The target is the type II toxin-antitoxin system HicB family antitoxin from Mesorhizobium.

Target sequence: MAGYRINVEPDDNGTLLITCPQLPIVVTFAEDEQGVRQHAVDAIETALASMIDDGEDVPRPDGQPGLVIDLPALTWLKLNLYWSLRDADITRAELARRLDWKRESVDRLFRLDHRSRLEQLEAAFSALGRTVEVDIRVAA

Starting minibinder: MESKRFPFNFGDSEAKDLTDYIEELIKDFLGADEVRYAGFAKDADDPESKFPFPAAEKYSVEKEENGKTVYYIALAMFVQEDNKLVLKIEIFKQ

The two are predicted to dock like this:
Amino acid sequence: MAGYRINVEPDDNGTLLITCPQLPIVVTFAEDEQGVRQHAVDAIETALASMIDDGEDVPRPDGQPGLVIDLPALTWLKLNLYWSLRDADITRAELARRLDWKRESVDRLFRLDHRSRLEQLEAAFSALGRTVEVDIRVAA
Amino acid sequence: MESKRFPFNFGDSEAKDLTDYIEELIKDFLGADEVRYAGFAKDADDPESKFPFPAAEKYSVEKEENGKTVYYIALAMFVQEDNKLVLKIEIFKQ
Repeated sequence: MAGYRINVEPDDNGTLLITCPQLPIVVTFAEDEQGVRQHAVDAIETALASMIDDGEDVPRPDGQPGLVIDLPALTWLKLNLYWSLRDADITRAELARRLDWKRESVDRLFRLDHRSRLEQLEAAFSALGRTVEVDIRVAA
Repeated sequence: MESKRFPFNFGDSEAKDLTDYIEELIKDFLGADEVRYAGFAKDADDPESKFPFPAAEKYSVEKEENGKTVYYIALAMFVQEDNKLVLKIEIFKQ
């Protein structure tokens, strides 16, 4: 599961109100059903970026049934790196020491709006003891 | 029908970011001529999706086969498998 559950409700002016139970700060709108995914992703990413910048815990998706909005792959990869860091109970400074990097280079990995280099993401996961793999196939 | 599983190893890649890496992976695996990111796929709008989730990042794929252009769609997403994070890419012939 690579996203968060949302609620979509019509409001008084004909738009669709979008909320996210696990991320209460997320409140946004779409003009119609076609706009729901983009607006939900934008609002969720904004909220997650703020929580990460503030060093807050980010809830993992709870697996409850509903309309799940999957996040862009890079956003999801960075979230998993953040959870890996916090699971390891180490600081960003300690991660920087393990990698022999400037603290700023580690901080950029956790900025959702920064297009981080893949070799740096791979190195960071490895330093946290987490394996990342590819599985590619042609479906029937 | 072919599949491969291997480490997410960027060191041998010329890709600059994740999208470029996924495009490179598809191109190399399939022998494709053109691969481009094409947004999100909805389950409701992609009846050929075999992913367990309703949405994935979509890539349009063109390959010359026997003198004709053949079209594919590739769907990419991360999934959790035990202590592994797996980038799953599933390619569908159109």

All structures and binding effects here are model predictions, not experimental findings.

Trial 1 made two mutations in the binder's last strand, E90A and F92M. E90 had formed a salt bridge with the target's R137, and both old residues had rested against its A139. The pair hardly moved predicted binding, so the starting design remained the incumbent. A90 only grazed R137 and M92 only grazed A139, which suggested that the salt bridge was dispensable.

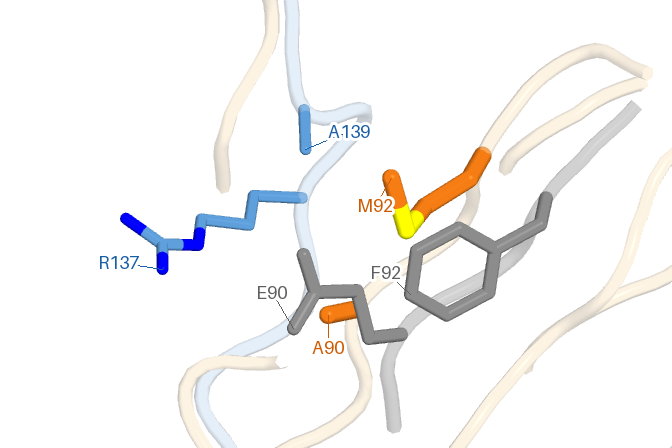
E90A and F92M beside the target's R137 and A139, with old side chains in gray, new ones in orange and target residues in blue. Each close-up shows one of several predicted models, with close polar atoms joined by dashes; the text follows the consensus of the predictions, so the two can differ.

Trial 2 combined M1W and F40Q. The binder's M1 had lain along the target's tail, V138 to A140, and its F40 against the target's R37, L71 and P72. There was reason to expect binding neither stronger nor weaker, and the incumbent stayed. W1 shifted to R137 through A139, while Q40 hydrogen-bonded to R37 and the backbone of D70 and L71. Polar contacts may have made up for the lost ring.

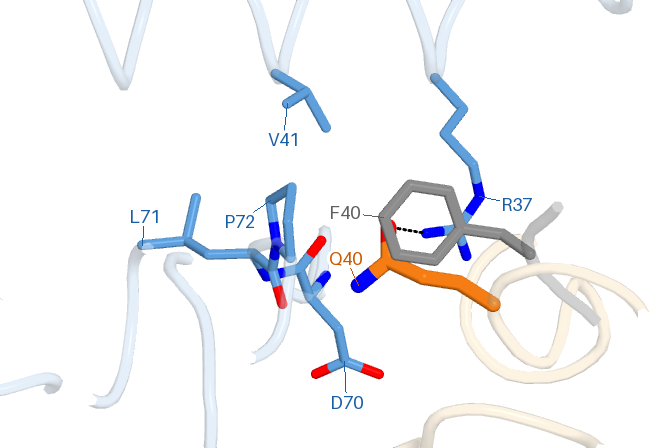
F40Q with the target's R37, V41, D70, L71 and P72.

Trial 3 tried F6Y, E57L and L85Y. F6 had touched the target's V134 and I136, E57 had hydrogen-bonded to the backbone of its A73, and L85 had sat against its N80 and F125. Per the model, the trio probably impaired recognition severely, and it was dropped. Y6 lost I136, L57 lost the hydrogen bond, and Y85 added contacts with the target's R130 and S84. Either tyrosine may have fitted poorly, or the lost bond may have mattered.

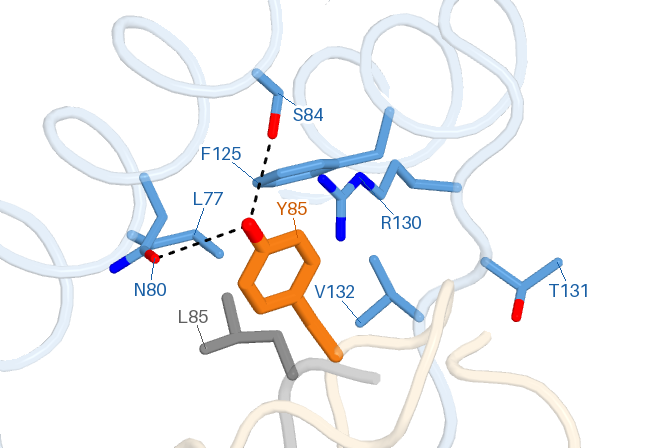
L85Y among the target's L77, N80, S84, F125, R130, T131 and V132.

Trial 4 paired E14K, at a loop position with no lasting target contact, with F78A, where the ring had leaned on the target's helical W76 and L77. The pair improved predicted binding and became the incumbent. K14 made no lasting contact either, but A78 kept both neighbors and added the target's A73, while the binder's L85 reached the target's V132. A smaller side chain may have let the helix settle closer, though the charge reversal could also have helped.

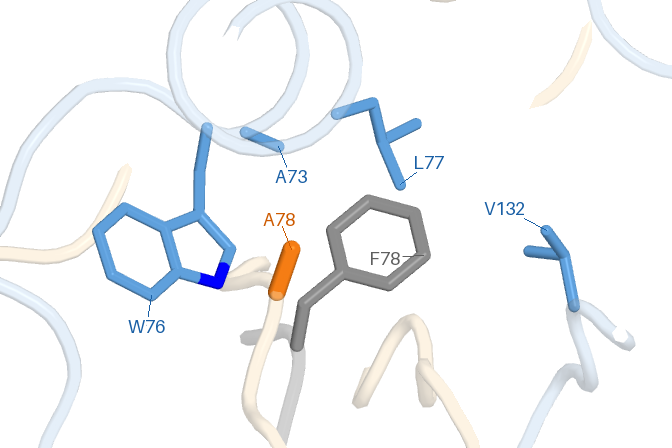
F78A with the target's A73, W76, L77 and V132.

Trial 5 was L25Q alone, replacing a leucine in the binder's helix that had touched the target's V134. There was reason to expect weaker binding, and the leucine stayed. Q25 only brushed the target's I136, and the binder's Y21 picked up V134. A polar amide probably suited this hydrophobic face of the target's strand poorly.

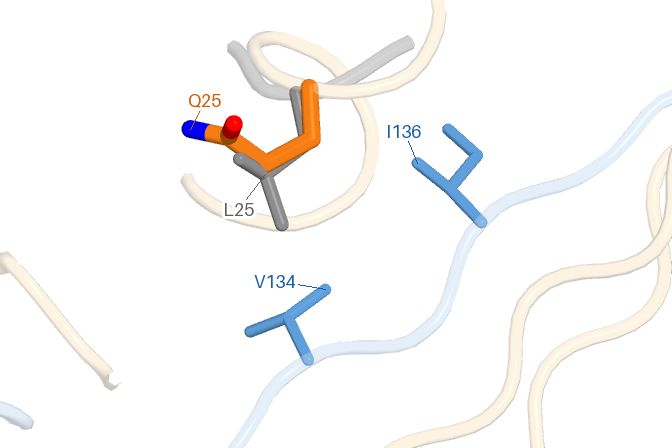
L25Q near the target's V134 and I136.

Trial 6 combined E57M, A78L and I91R. E57 had touched the target's P72 and bonded to its A73 backbone, A78 had met its A73, W76 and L77, and I91 had rested on its I136 and V138. Per the model, recognition probably suffered badly, and the set was discarded. M57 lost the hydrogen bond, L78 lost A73, and R91 kept its backbone bonds but lost I136. Any of these losses could have contributed.

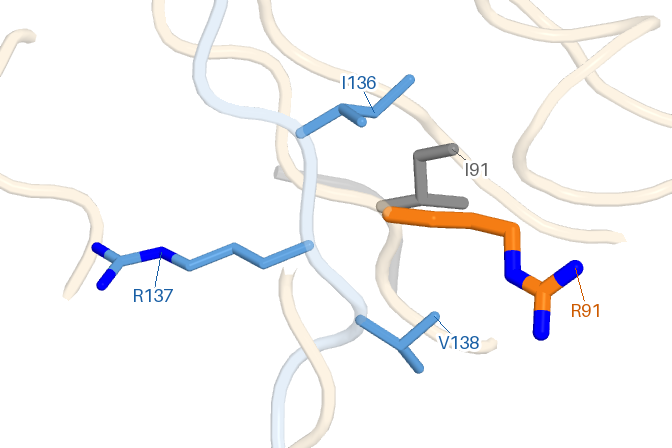
I91R beside the target's I136, R137 and V138.

Trial 7 made A56G and L87D. A56 had only grazed the target's R37, whereas L87 had paired through its backbone with the target's E133 and D135. The mutations sharply impaired predicted binding and were not kept. The model could not place the binder reliably, so new contacts were unknown. Aspartate forms strands poorly and would bring charge to a hydrophobic, acid-flanked stretch, but glycine might also have loosened the binder's sheet.

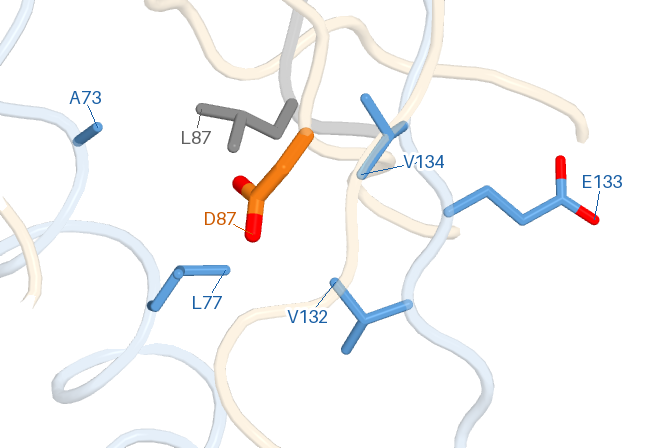
L87D, with the variant laid onto the earlier design's pose, among the target's A73, L77, V132, E133 and V134.

Trial 8 tried E57W and Q80L. E57 had held the target's P72 and A73, and the binder's Q80 had skimmed the target's W76, N80 and R130. There was reason to expect much weaker binding, so the incumbent stood. W57 found no lasting contact, L80 only brushed R130, and contacts with the target's P72, L74 and L118 vanished elsewhere. Losing the glutamate's hydrogen bond was again a plausible cause.

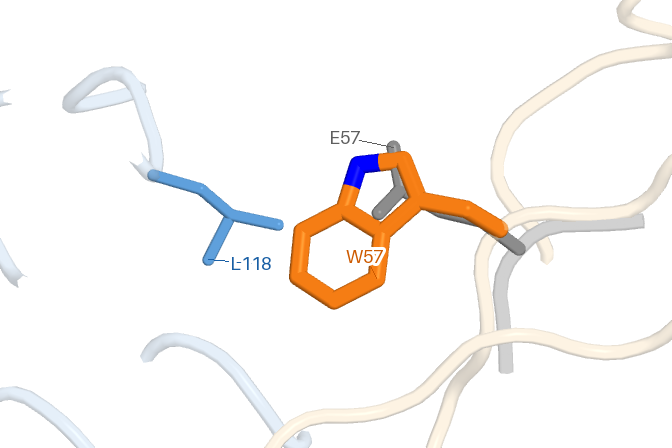
E57W, with the old binder laid onto the new pose, and the target's L118.

Trial 9 brought E2M, F29M and K88E. E2 had made a backbone bond with the target's V138, F29 had covered its I136 and R137, and K88 had grazed its D135. Per the model, recognition was probably left intact, and the incumbent was unchanged. Both methionines kept the old contacts and added side-chain contact with V138, while E88 put a like charge near D135. Small gains and repulsion may have canceled.

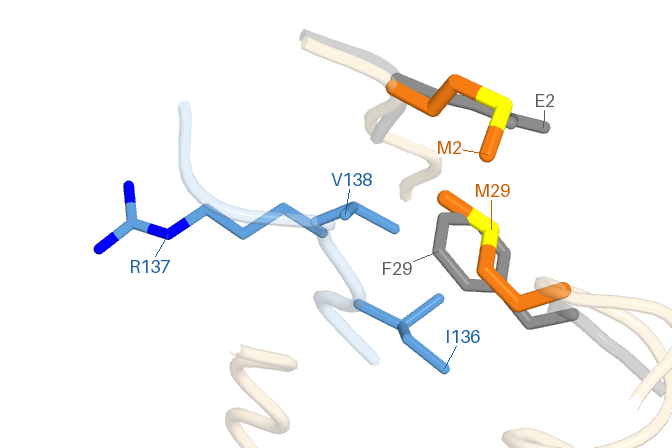
F29M and E2M with the target's I136, R137 and V138.

Trial 10 paired E57M with I91D. E57 had engaged the target's P72 and A73, and I91 had touched its I136 and V138 while pairing with the backbone of R137 and A139. Predicted binding fell steeply, and the pair was dropped. No trustworthy pose emerged. A charge against hydrophobic residues was a likely problem, but E57M had accompanied both mutations at position 91, so their effects could not be separated.

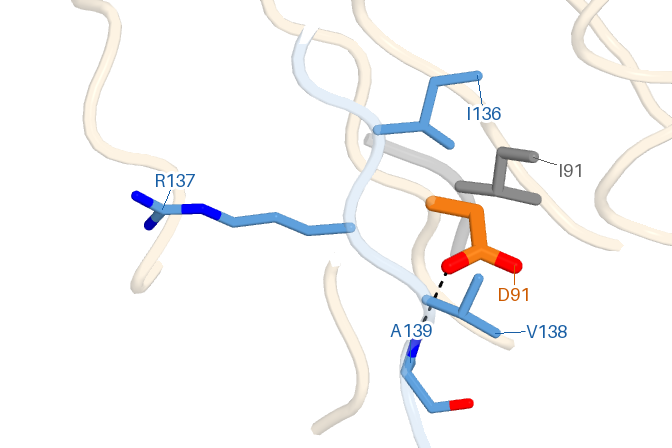
I91D with the target's I136, R137, V138 and A139.

Trial 11 was F53G, removing a loop ring that had no lasting target contact. There was reason to expect stronger binding, and this became the incumbent. The backbones of the binder's G53 and F51 both gained hydrogen bonds to the target's R37, although the binder's F40 lost touch with it. Glycine's flexibility probably let the loop turn its backbone toward the arginine.

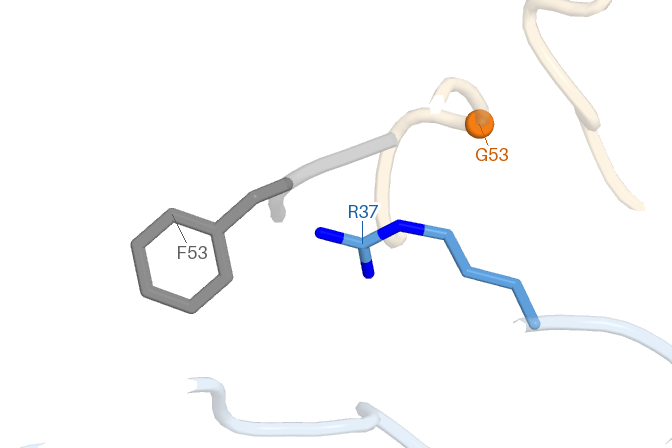
F53G, with the old binder laid onto the new pose, beside the target's R37.

Trial 12 tested E90W, at the glutamate that had bridged to the target's R137. Per the model, it probably impaired recognition, and E90 stayed. W90 lay against R137 and A139, while the binder's K16 and F51 lost backbone bonds to the target's L118 and R37. Since alanine had been tolerated here in trial 1, bulk seemed a likelier cause than the missing salt bridge alone.

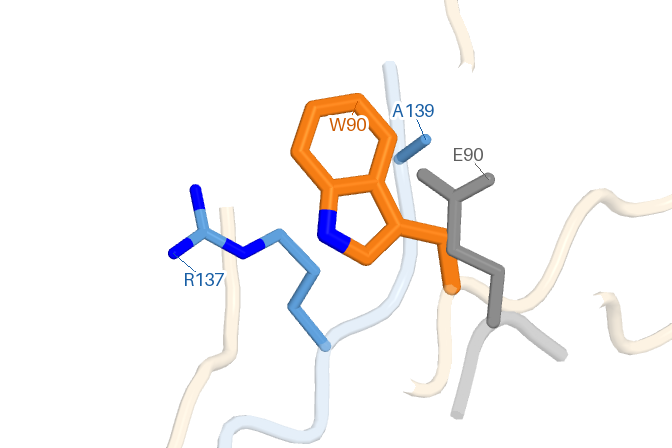
E90W beside the target's R137 and A139.

Trial 13 combined S3H and L87V. S3 had touched the target's R137, and L87 had made backbone bonds with its E133 and D135. Predicted binding barely moved, and neither mutation was carried forward. H3 added a hydrogen bond to D135, and V87 preserved the pairing. Valine, being hydrophobic and at home in strands, was apparently an adequate substitute.

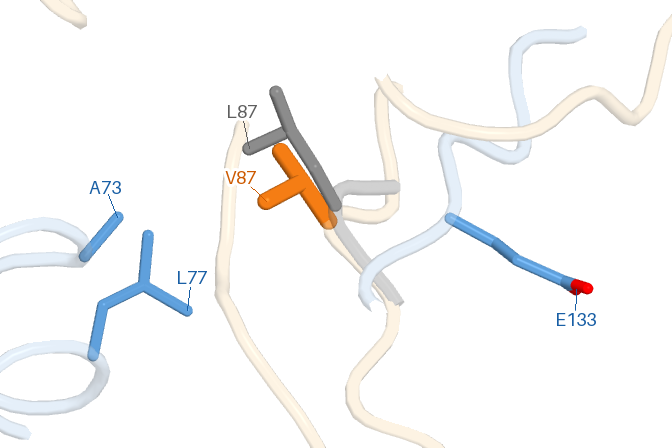
L87V with the target's A73, L77 and E133.

Trial 14 was E2K, reversing the charge of a residue whose backbone had bonded to the target's V138. There was reason to expect about the same binding, so the incumbent stayed. K2 kept that bond, suggesting that the side chain mattered little.

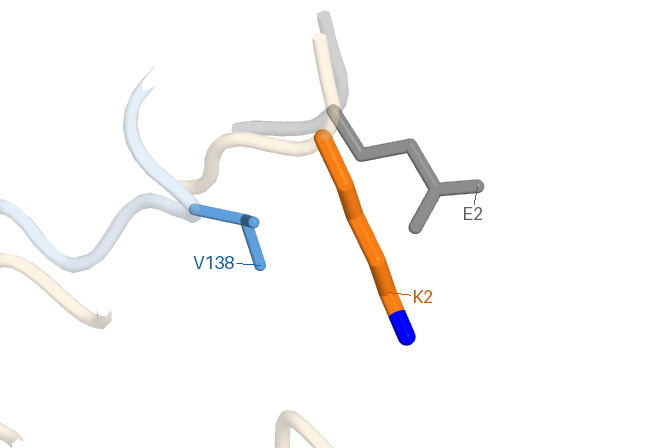
E2K beside the target's V138.

Trial 15 made K84N and V86Y. K84 had formed a salt bridge with the target's E133, and V86 had brushed its E133 and D135. Per the model, the pair probably weakened recognition, and it was set aside. N84 made no lasting contact, Y86 leaned on E133, and the binder's R5 also lost its bridge to E133. Removing both positive partners from that glutamate was a plausible explanation.

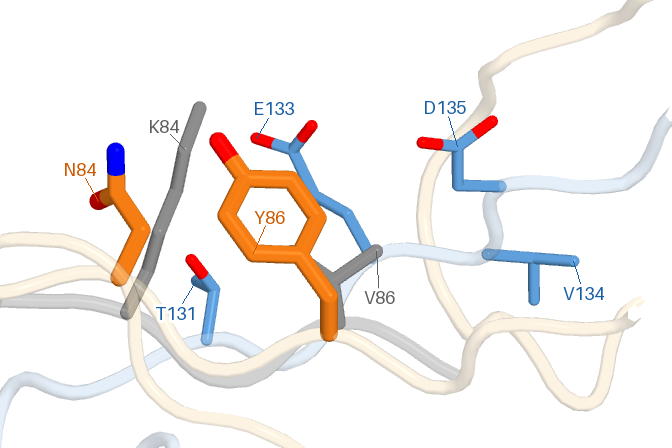
V86Y and K84N with the target's T131, E133, V134 and D135.

Trial 16 combined F8L, A15G and Q80F. F8 had touched the target's L118, V132 and V134, A15 had made no lasting contact, and Q80 had skimmed the target's N80 and R130. The trio improved predicted binding and became the incumbent. L8 gave up L118 but kept both valines, G15's backbone bonded to the target's R117, and F80 nestled against the target's A2, W76, N80 and W83. The new aromatic packing and a more flexible loop may both have helped, though no mutation was tested alone.

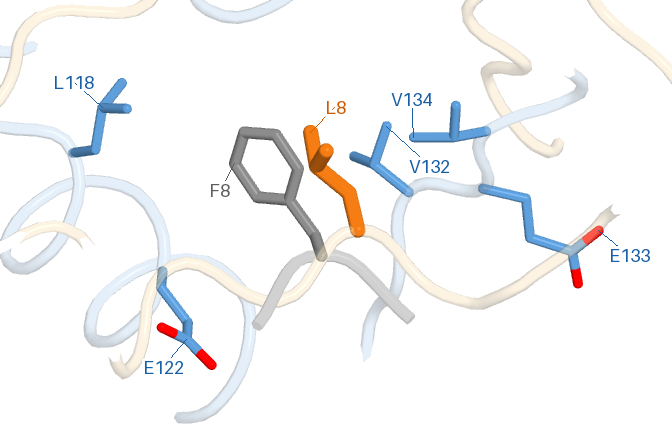
F8L among the target's L118, E122, V132, E133 and V134.

That design was the best overall, carrying F8L, E14K, A15G, F53G, F78A and Q80F. It had a confidently modeled interface and was predicted to bind far better than the start.

Final minibinder: MESKRFPLNFGDSKGKDLTDYIEELIKDFLGADEVRYAGFAKDADDPESKFPGPAAEKYSVEKEENGKTVYYIALAMAVFEDNKLVLKIEIFKQ

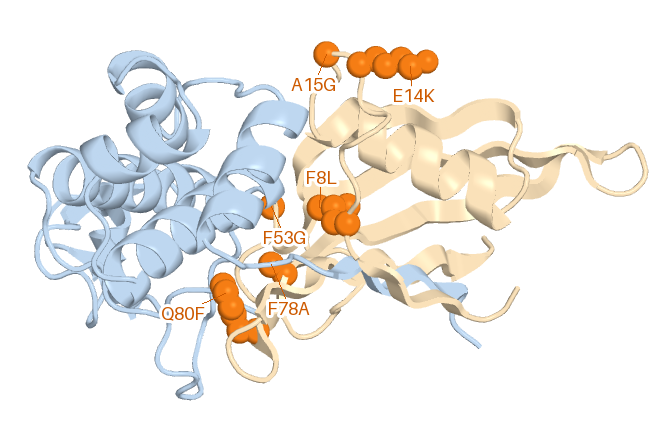
The whole final complex, with the target in pale blue, the binder in pale orange and side chains that differ from the start as orange spheres.

The predictions favor a binder that clasps the target's V132 to A139 from both sides, with backbone bonds from binder positions 2 to 8 and 85 to 91. Around the target's V132, V134, I136 and V138, they favor hydrophobic side chains at binder positions 6, 8, 25, 29, 85, 87 and 91, with positive R5 and K84 facing the target's acidic E133 and D135.

At the target's helix around W76, they favor a small residue at binder position 78 and an aromatic one at 80, and binder glycines at 53 and 15 appeared to help loops reach the target's R37 and R117. The binder's E57 looks worth keeping, since every variant replacing it fared far worse, though always alongside other mutations. The predictions argue against glutamine at binder position 25, tryptophan at 90 and, less certainly, charges at 87 or 91.